# Nanobody contacts on a peptidyl-tRNA hydrolase

The surface covered by the binder was an exposed strand of a eukaryotic peptidyl-tRNA hydrolase, together with the helices on either side. The binder was a 123-residue nanobody, numbered here sequentially along its chain rather than by an antibody scheme. All structures and outcomes were computed predictions, with no experimental confirmation.

Target sequence: MQENTIVQYILINKEILDKKWPLGSIIAQACHACIAVIAENIDDQIVKEYISAEKINNMHKIILKVDDSNELKKLSSVLDKESLKYKIWIEYPENVLSAVAIKPYYKDTVKDYFKKYQLLRKL

Starting nanobody: EVQLVESGGGLVQPGGSLTLSCAASGFTVSLAYMAWYRQAPGKKRELVAGIQIFGNTKYMDSVKGRFTISRDNAKNSVYLQMNSLRAEDTAVYYCATNLGGSTSLDNPFIDLWGQGTLVTVSS

Backbone model:
Amino acid sequence: MQENTIVQYILINKEILDKKWPLGSIIAQACHACIAVIAENIDDQIVKEYISAEKINNMHKIILKVDDSNELKKLSSVLDKESLKYKIWIEYPENVLSAVAIKPYYKDTVKDYFKKYQLLRKL
Amino acid sequence: EVQLVESGGGLVQPGGSLTLSCAASGFTVSLAYMAWYRQAPGKKRELVAGIQIFGNTKYMDSVKGRFTISRDNAKNSVYLQMNSLRAEDTAVYYCATNLGGSTSLDNPFIDLWGQGTLVTVSS
Repeated sequence: MQENTIVQYILINKEILDKKWPLGSIIAQACHACIAVIAENIDDQIVKEYISAEKINNMHKIILKVDDSNELKKLSSVLDKESLKYKIWIEYPENVLSAVAIKPYYKDTVKDYFKKYQLLRKL
Repeated sequence: EVQLVESGGGLVQPGGSLTLSCAASGFTVSLAYMAWYRQAPGKKRELVAGIQIFGNTKYMDSVKGRFTISRDNAKNSVYLQMNSLRAEDTAVYYCATNLGGSTSLDNPFIDLWGQGTLVTVSS
């Protein structure tokens, strides 16, 4: 495999897991964040490739968890310093920072920023 | 209804100071990306300063050290303090937001604009 896989990182705030949100609500947060970051960056060439007819059936995602909003703040600072595009989803009416989705990137260019976060394996 | 209303523009001498205000309604400024843009005659609108929900800021290079973006959550308002004003700062200044939560500081998507307030720096 010579070409980098395009991947979208999504991080779920562990707060909504700890609060025992319904499974459907948790899944919806990831959906909100990933669609929003795609829509807001629709003119980006990597985004266009990720959702193209050629690659639409291979939209790789890595779903991680982040411990709390303070860790989200630290992540956002790193992403801003590195000029990476992202969207933090805020769920109403709770005003909870429920998820963050990263714009699609070639995995090898961004994976090191996400090494410290655990995969979301169970609810 | 979601609105942004700028105020505080006017005529000022070089080296002077102005404070621009942006009153927001229909959403909470602490839960949104907020920014000031400016547009001089015949030029493209450009980002002057932005602030994201955790307080991280970005400034265009020519205003660093002279301009400060801030917000007052109690008044649901965002400010631009402009010091050491120069003739090249003459422009219409726009308050801007991304309502959908926090977005990256670099080249953010803007979904709402104020009407603008004119700043004229001349002797």

In the starting model, the binder's CDR3 loop ran along target residues Lys85 to Ile88 and reached the helical residues Glu40 and Asp80. CDR2 faced the target helix spanning Leu72 to Asp80, while Leu31 of CDR1 lay against target Ile90 and Asn95. Each design was made from and compared with the current lead, the best sequence up to that point, beginning with this one.

## CDR3 along the strand and CDR2 on the helix

The replacement L105K sharply lowered predicted binding. Binder Leu105 had rested against target Asp80 and hydrogen-bonded to it through its backbone, whereas the lysine variant could not be placed reliably. Lysine might seem a natural partner for aspartate, but a nearby opposite charge was evidently not enough, perhaps because an exposed salt bridge gains little over contact with water.

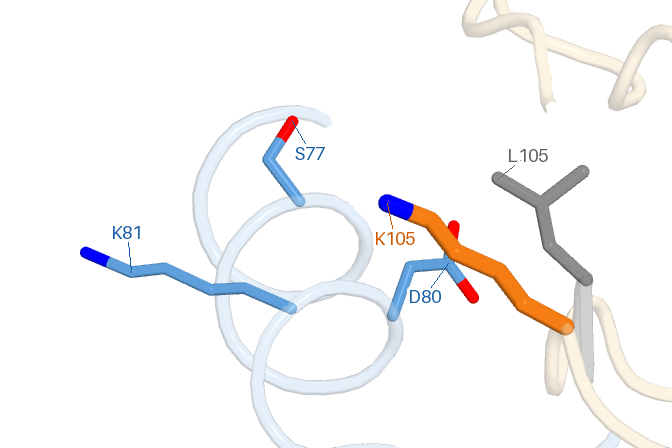
L105K laid onto the earlier pose near target Ser77, Asp80 and Lys81, with the old side chain gray, the new one orange and target residues blue. Dashes in these pictures mark polar contacts in a single prediction; some don't hold up in repeat predictions, and the text doesn't count them.

Compared with the current lead, the G101R/S102L variant was predicted to bind far more weakly. Binder Gly101 had grazed target Lys87, Ile88 and Ile90, and binder Ser102 had lain against Ile88, the two backbones sharing a hydrogen bond. No dependable binding mode emerged. Two larger side chains may have disturbed this close approach to the strand, though their effects could not be separated.

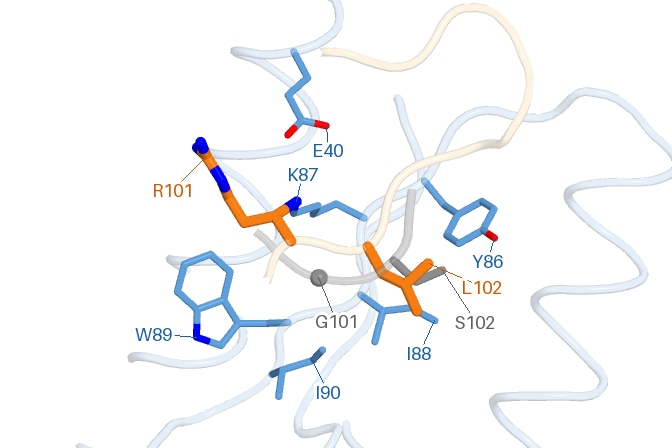
G101R/S102L beside target Glu40 and the strand from Tyr86 to Ile90.

The sequence containing G100Q/L105Y was modelled as binding much more loosely. Binder Gly100 had made a backbone hydrogen bond to target Lys87, and binder Leu105 had covered target Asp80. The variant's position was too uncertain to reveal new contacts. Glycine permits backbone shapes that glutamine disfavors, and tyrosine needs more room than leucine, so either could have distorted the loop.

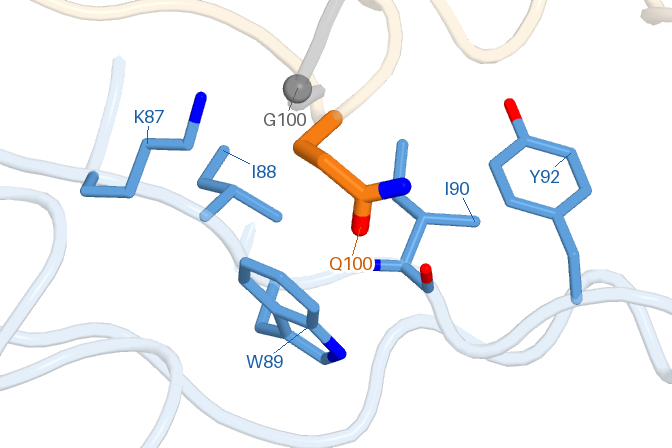
G100Q near target Lys87, Ile88, Trp89, Ile90 and Tyr92.

F54R/L105I came out as probably far looser than the current lead, with no settled placement in the prediction. Binder Phe54 in CDR2 had nestled among target Leu72, Lys73, Ser76, Ile88 and Leu97. Arginine would bring a positive charge into this largely nonpolar patch, next to a lysine. That was a plausible cause, but the isoleucine at binder position 105 may also have contributed.

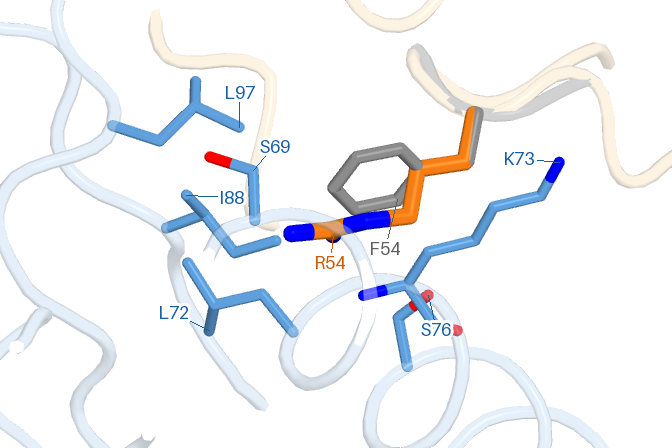
F54R laid onto the earlier pose among target Leu72, Lys73, Ser76, Ile88 and Leu97.

## The flanks and base of CDR3

The computed interface for F109G was much worse than that of the current lead. The ring of binder Phe109 had leaned on target Glu40, and without it the nanobody found no convincing position. Glycine removed that packing surface and may also have made CDR3 too flexible.

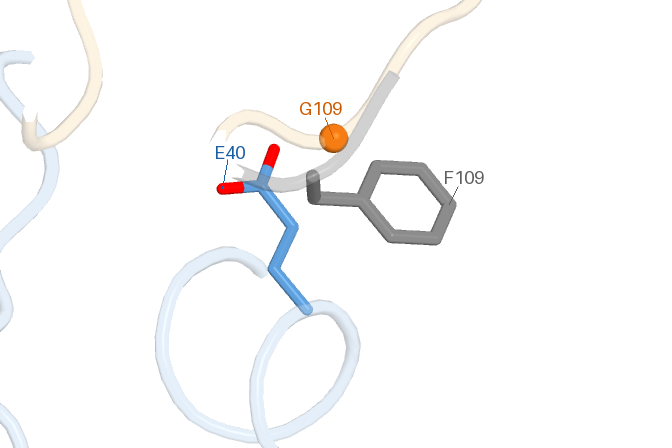
F109G next to target Glu40.

Against the current lead, D106V/F109R lost heavily on predicted binding. Binder Asp106 had touched target Ser83 and made a backbone hydrogen bond to target Lys85, while binder Phe109 had met target Glu40. The pair removed a negative charge near a lysine and offered a positive one to a glutamate, but the complex was too poorly defined to show what either did.

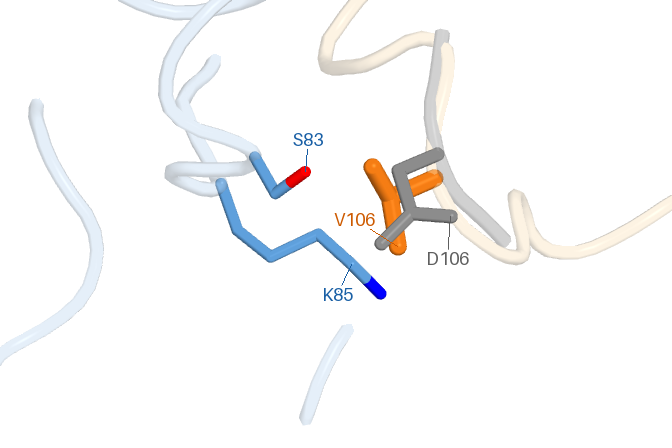
D106V beside target Ser83 and Lys85.

The single replacement G101V greatly reduced expected binding. Binder Gly101 had only brushed target Lys87, Ile88 and Ile90, yet the valine variant had no reliable fit. Together with the earlier design carrying arginine here, this suggested that glycine mattered for its small size or backbone freedom more than for its contacts.

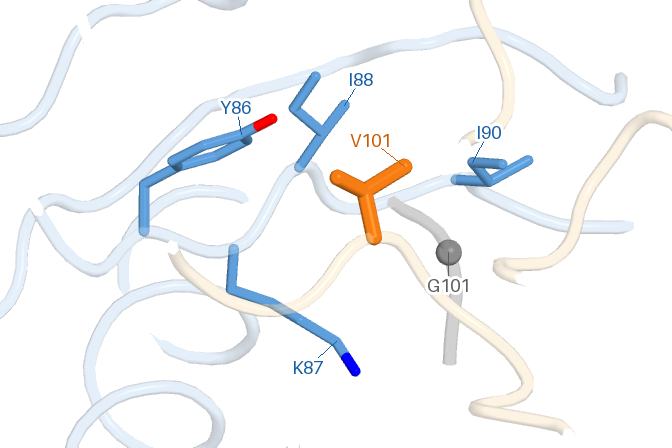
G101V laid onto the earlier pose near target Tyr86, Lys87, Ile88 and Ile90.

Set beside the current lead, the L99W/D111P variant was predicted to bind more tightly. Neither binder Leu99 nor Asp111 had kept steady contact with the target. Afterwards, Trp99 just reached target Tyr92, and Pro111 still had no lasting contact, so the contacts did not explain the gain. A bulky ring and a rigid proline might have steadied the base of CDR3, but neither was tested alone. This design became the current lead, and both replacements were carried forward.

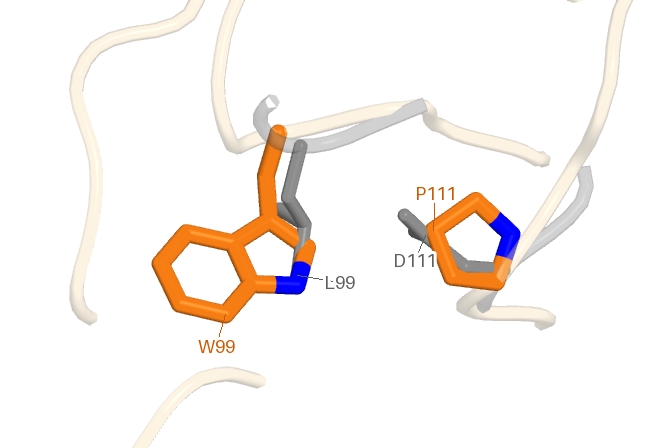
L99W/D111P in the binder, with no target residue close enough to be drawn.

## Around target Leu97, Asp80 and Glu40

The sequence with I53L/S104D bound more loosely in the prediction. Binder Ile53 had pressed against target Leu97, whereas leucine only skimmed target Ile88. Binder Ser104 had hydrogen-bonded to the backbone of target Leu84 and Tyr86. Aspartate gave up those bonds and the packing against Tyr86, forming a salt bridge with target Lys85 instead.

Hydrogen bonds also shifted elsewhere in both loops, and binder Phe54 lost contact with target Ile88. The new charge pair apparently did not make up for the losses, although neither replacement could be blamed alone.

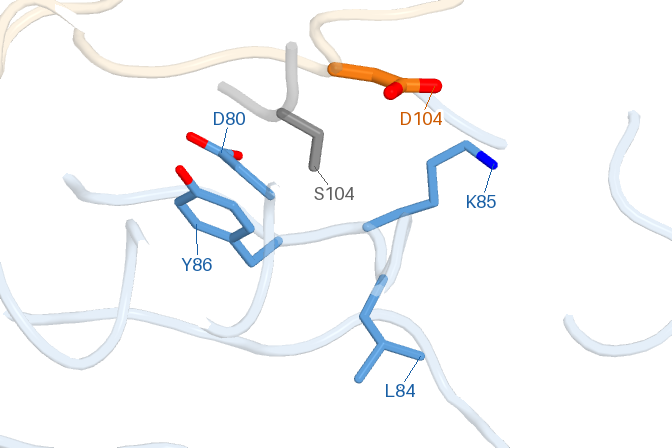
S104D near target Asp80, Leu84, Lys85 and Tyr86.

F54N registered as probably much looser than the current lead, and no trustworthy complex was modelled. Asparagine is small and polar, a poor substitute for the ring that had lain against target Leu72, Ile88 and Leu97. As with the earlier arginine, the result was consistent with a need for a large nonpolar side chain at binder position 54.

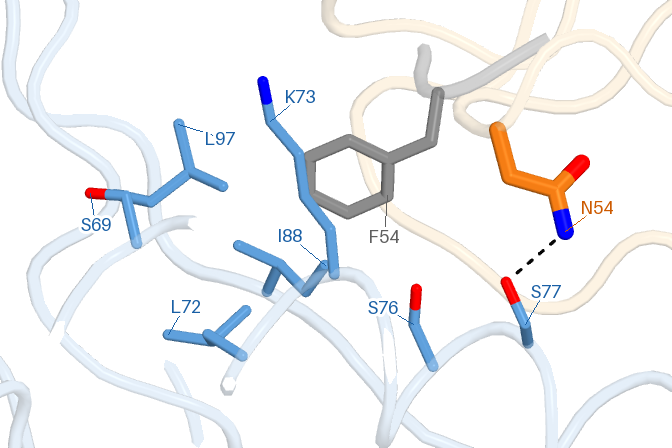
F54N among target Leu72, Lys73, Ser76, Ile88 and Leu97.

For S102K/L105D, the modelled interface was worse than that of the current lead. Binder Lys102 kept serine's contacts with target Ile88, and added a salt bridge to target Asp80 plus a hydrogen bond and packing with target Tyr86. Binder Asp105 kept leucine's contacts with Asp80 but set a like charge beside it. In CDR2, Gln52, Ile53 and Phe54 lost contacts with target Asp80, Leu97 and Leu72, respectively. Repulsion and the loosened CDR2 may have outweighed what lysine added.

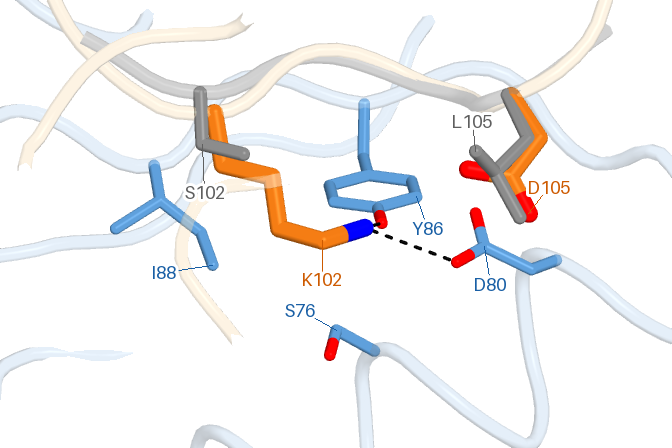
S102K/L105D beside target Ser76, Asp80, Tyr86 and Ile88.

F109R, this time without a partner replacement, lost to the current lead on predicted binding. Arginine lay against target Glu40 as phenylalanine had, but formed no salt bridge. Hydrogen bonds from binder Ser104 to target Leu84 and from binder Asn107 to target Lys85 disappeared. Taken with the glycine result, this suggested that the aromatic ring helped position the rest of CDR3.

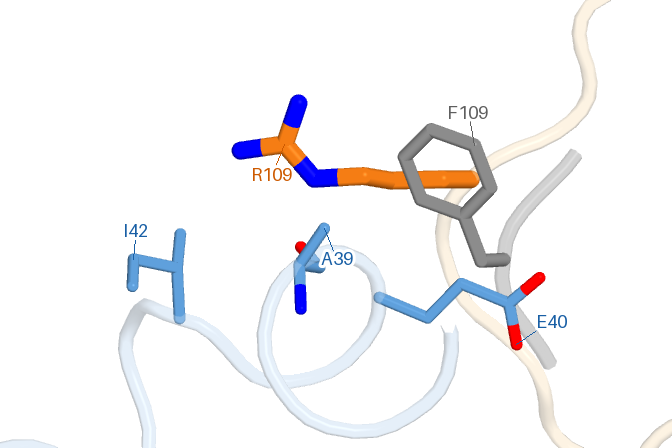
F109R near target Ala39, Glu40 and Ile42.

The replacement I53F lowered computed binding. The new ring still touched target Leu97, but its neighbor, binder Phe54, lost contact with target Ile88, and binder Gln52 switched its hydrogen bond from target Asp80 to Tyr86. The design with leucine here had lost the same Ile88 and Asp80 contacts, so isoleucine's shape may have mattered for seating CDR2.

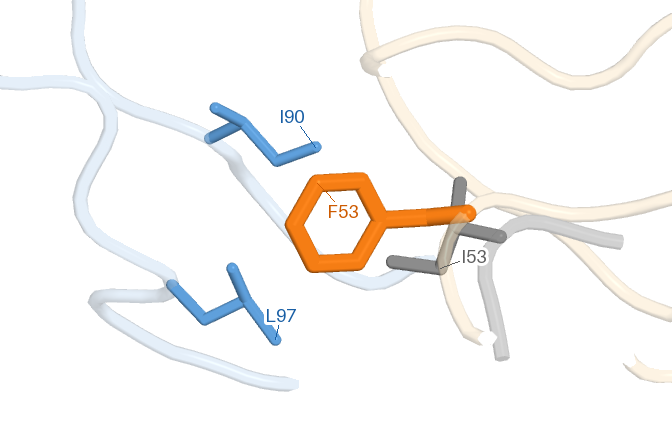
I53F beside target Ile90 and Leu97.

## The CDR3 tip at target Tyr86

Relative to the current lead, the S104Y variant was expected to bind more tightly. Tyrosine gave up serine's hydrogen bonds to the target backbone but kept the packing against target Lys85 and Tyr86. It also reached target Asn41, lying against it and forming a hydrogen bond.

Binder Asn56, Thr103 and Asn107 gained hydrogen bonds to target Asp80, Tyr86 and Glu40, respectively. Meanwhile, binder Leu105 and Asp106 lost their backbone bonds to the target, and binder Phe54 left target Ile88. The gain plausibly came from a long ring with a polar tip bridging strand and helix, which neither serine nor aspartate had done. This design became the current lead.

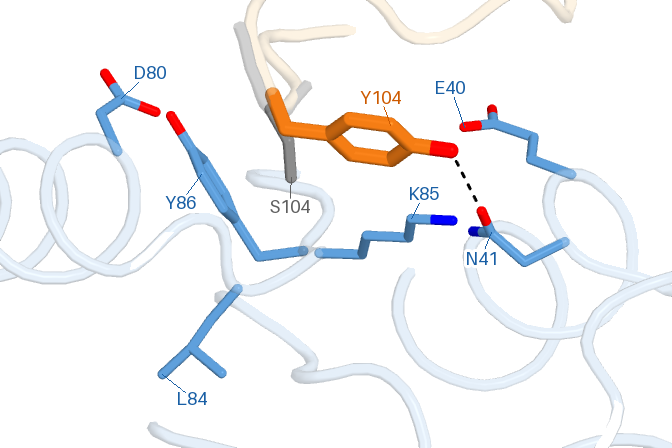
S104Y among target Glu40, Asn41, Leu84, Lys85 and Tyr86.

The sequence carrying T103V was predicted to hold the target far more loosely. Binder Thr103 had hydrogen-bonded to target Tyr86 through both its backbone and its side chain, whereas valine merely rested against target Lys87. Valine is close to threonine in shape but has a methyl in place of the hydroxyl, which pointed to that hydroxyl as an anchor on the target backbone.

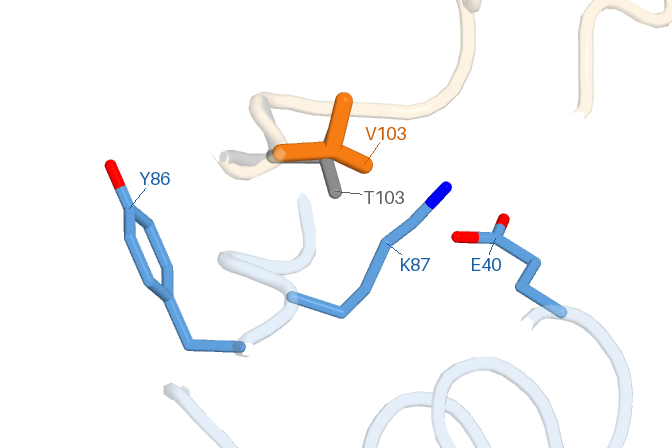
T103V near target Glu40, Tyr86 and Lys87.

Q52D/Y104E was flagged in the prediction as probably far looser than the current lead. Binder Gln52 had hydrogen-bonded to target Asp80, and binder Tyr104 had spanned target Asn41, Lys85 and Tyr86. The variant had no well-defined position. Added negative charges near target Asp80 and Glu40 may have been repelled, and the ring was gone too, but these effects could not be told apart.

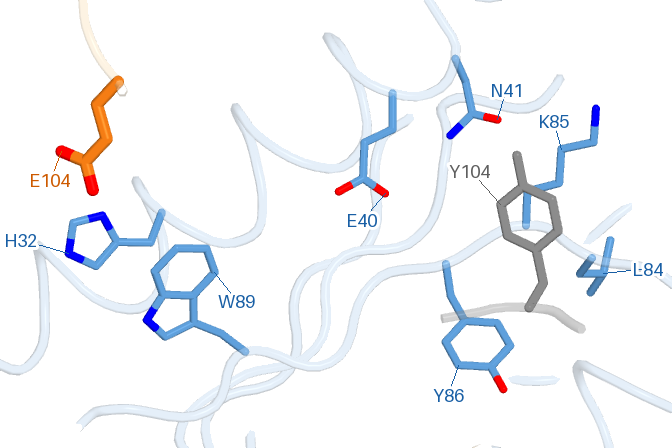
Y104E laid onto the earlier pose near target Glu40, Asn41, Lys85 and Tyr86.

## The whole interface

The best design overall was L99W/S104Y/D111P. Its predicted binding was far better than that of the starting nanobody, although confidence in its modelled interface was only moderate.

Final nanobody: EVQLVESGGGLVQPGGSLTLSCAASGFTVSLAYMAWYRQAPGKKRELVAGIQIFGNTKYMDSVKGRFTISRDNAKNSVYLQMNSLRAEDTAVYYCATNWGGSTYLDNPFIPLWGQGTLVTVSS

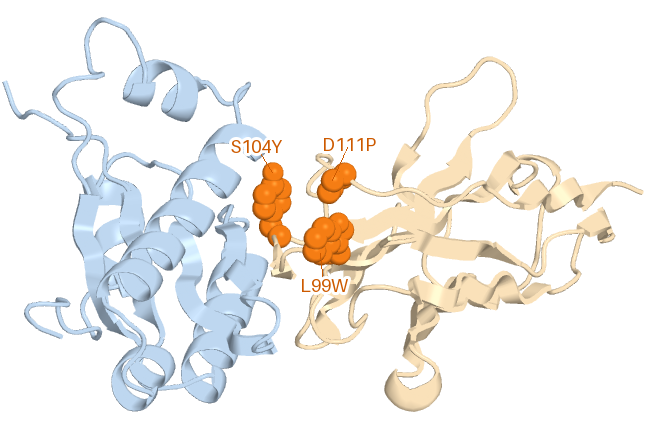
The final complex, with the target pale blue, the binder pale orange and the side chains of L99W/S104Y/D111P as orange spheres.

The predictions favored a CDR3 that followed the target strand closely. In the final model, binder Gly100 and Ser102 paired with the backbone of target Ile90 and Ile88, with a small Gly101 between them, and the hydroxyl of binder Thr103 held the backbone of target Tyr86. Tyrosine suited binder position 104, where it reached target Asn41. Binder Leu105 and Phe109 supplied uncharged packing against target Asp80 and Glu40, and binder Trp99 and Pro111 were favored as a pair.

In CDR2, the predictions favored a branched Ile53 and an aromatic Phe54 on the nonpolar patch around target Leu97. The target's acids were met by neutral amides, with binder Gln52 and Asn56 at Asp80 and binder Asn98 and Asn107 at Glu40. The models argued against enlarging binder Gly101, removing the hydroxyl at position 103 or giving up the rings at positions 54 and 109. They also argued against adding a charge simply because an opposite one lay nearby, since every design that introduced a charged side chain was predicted to bind more weakly.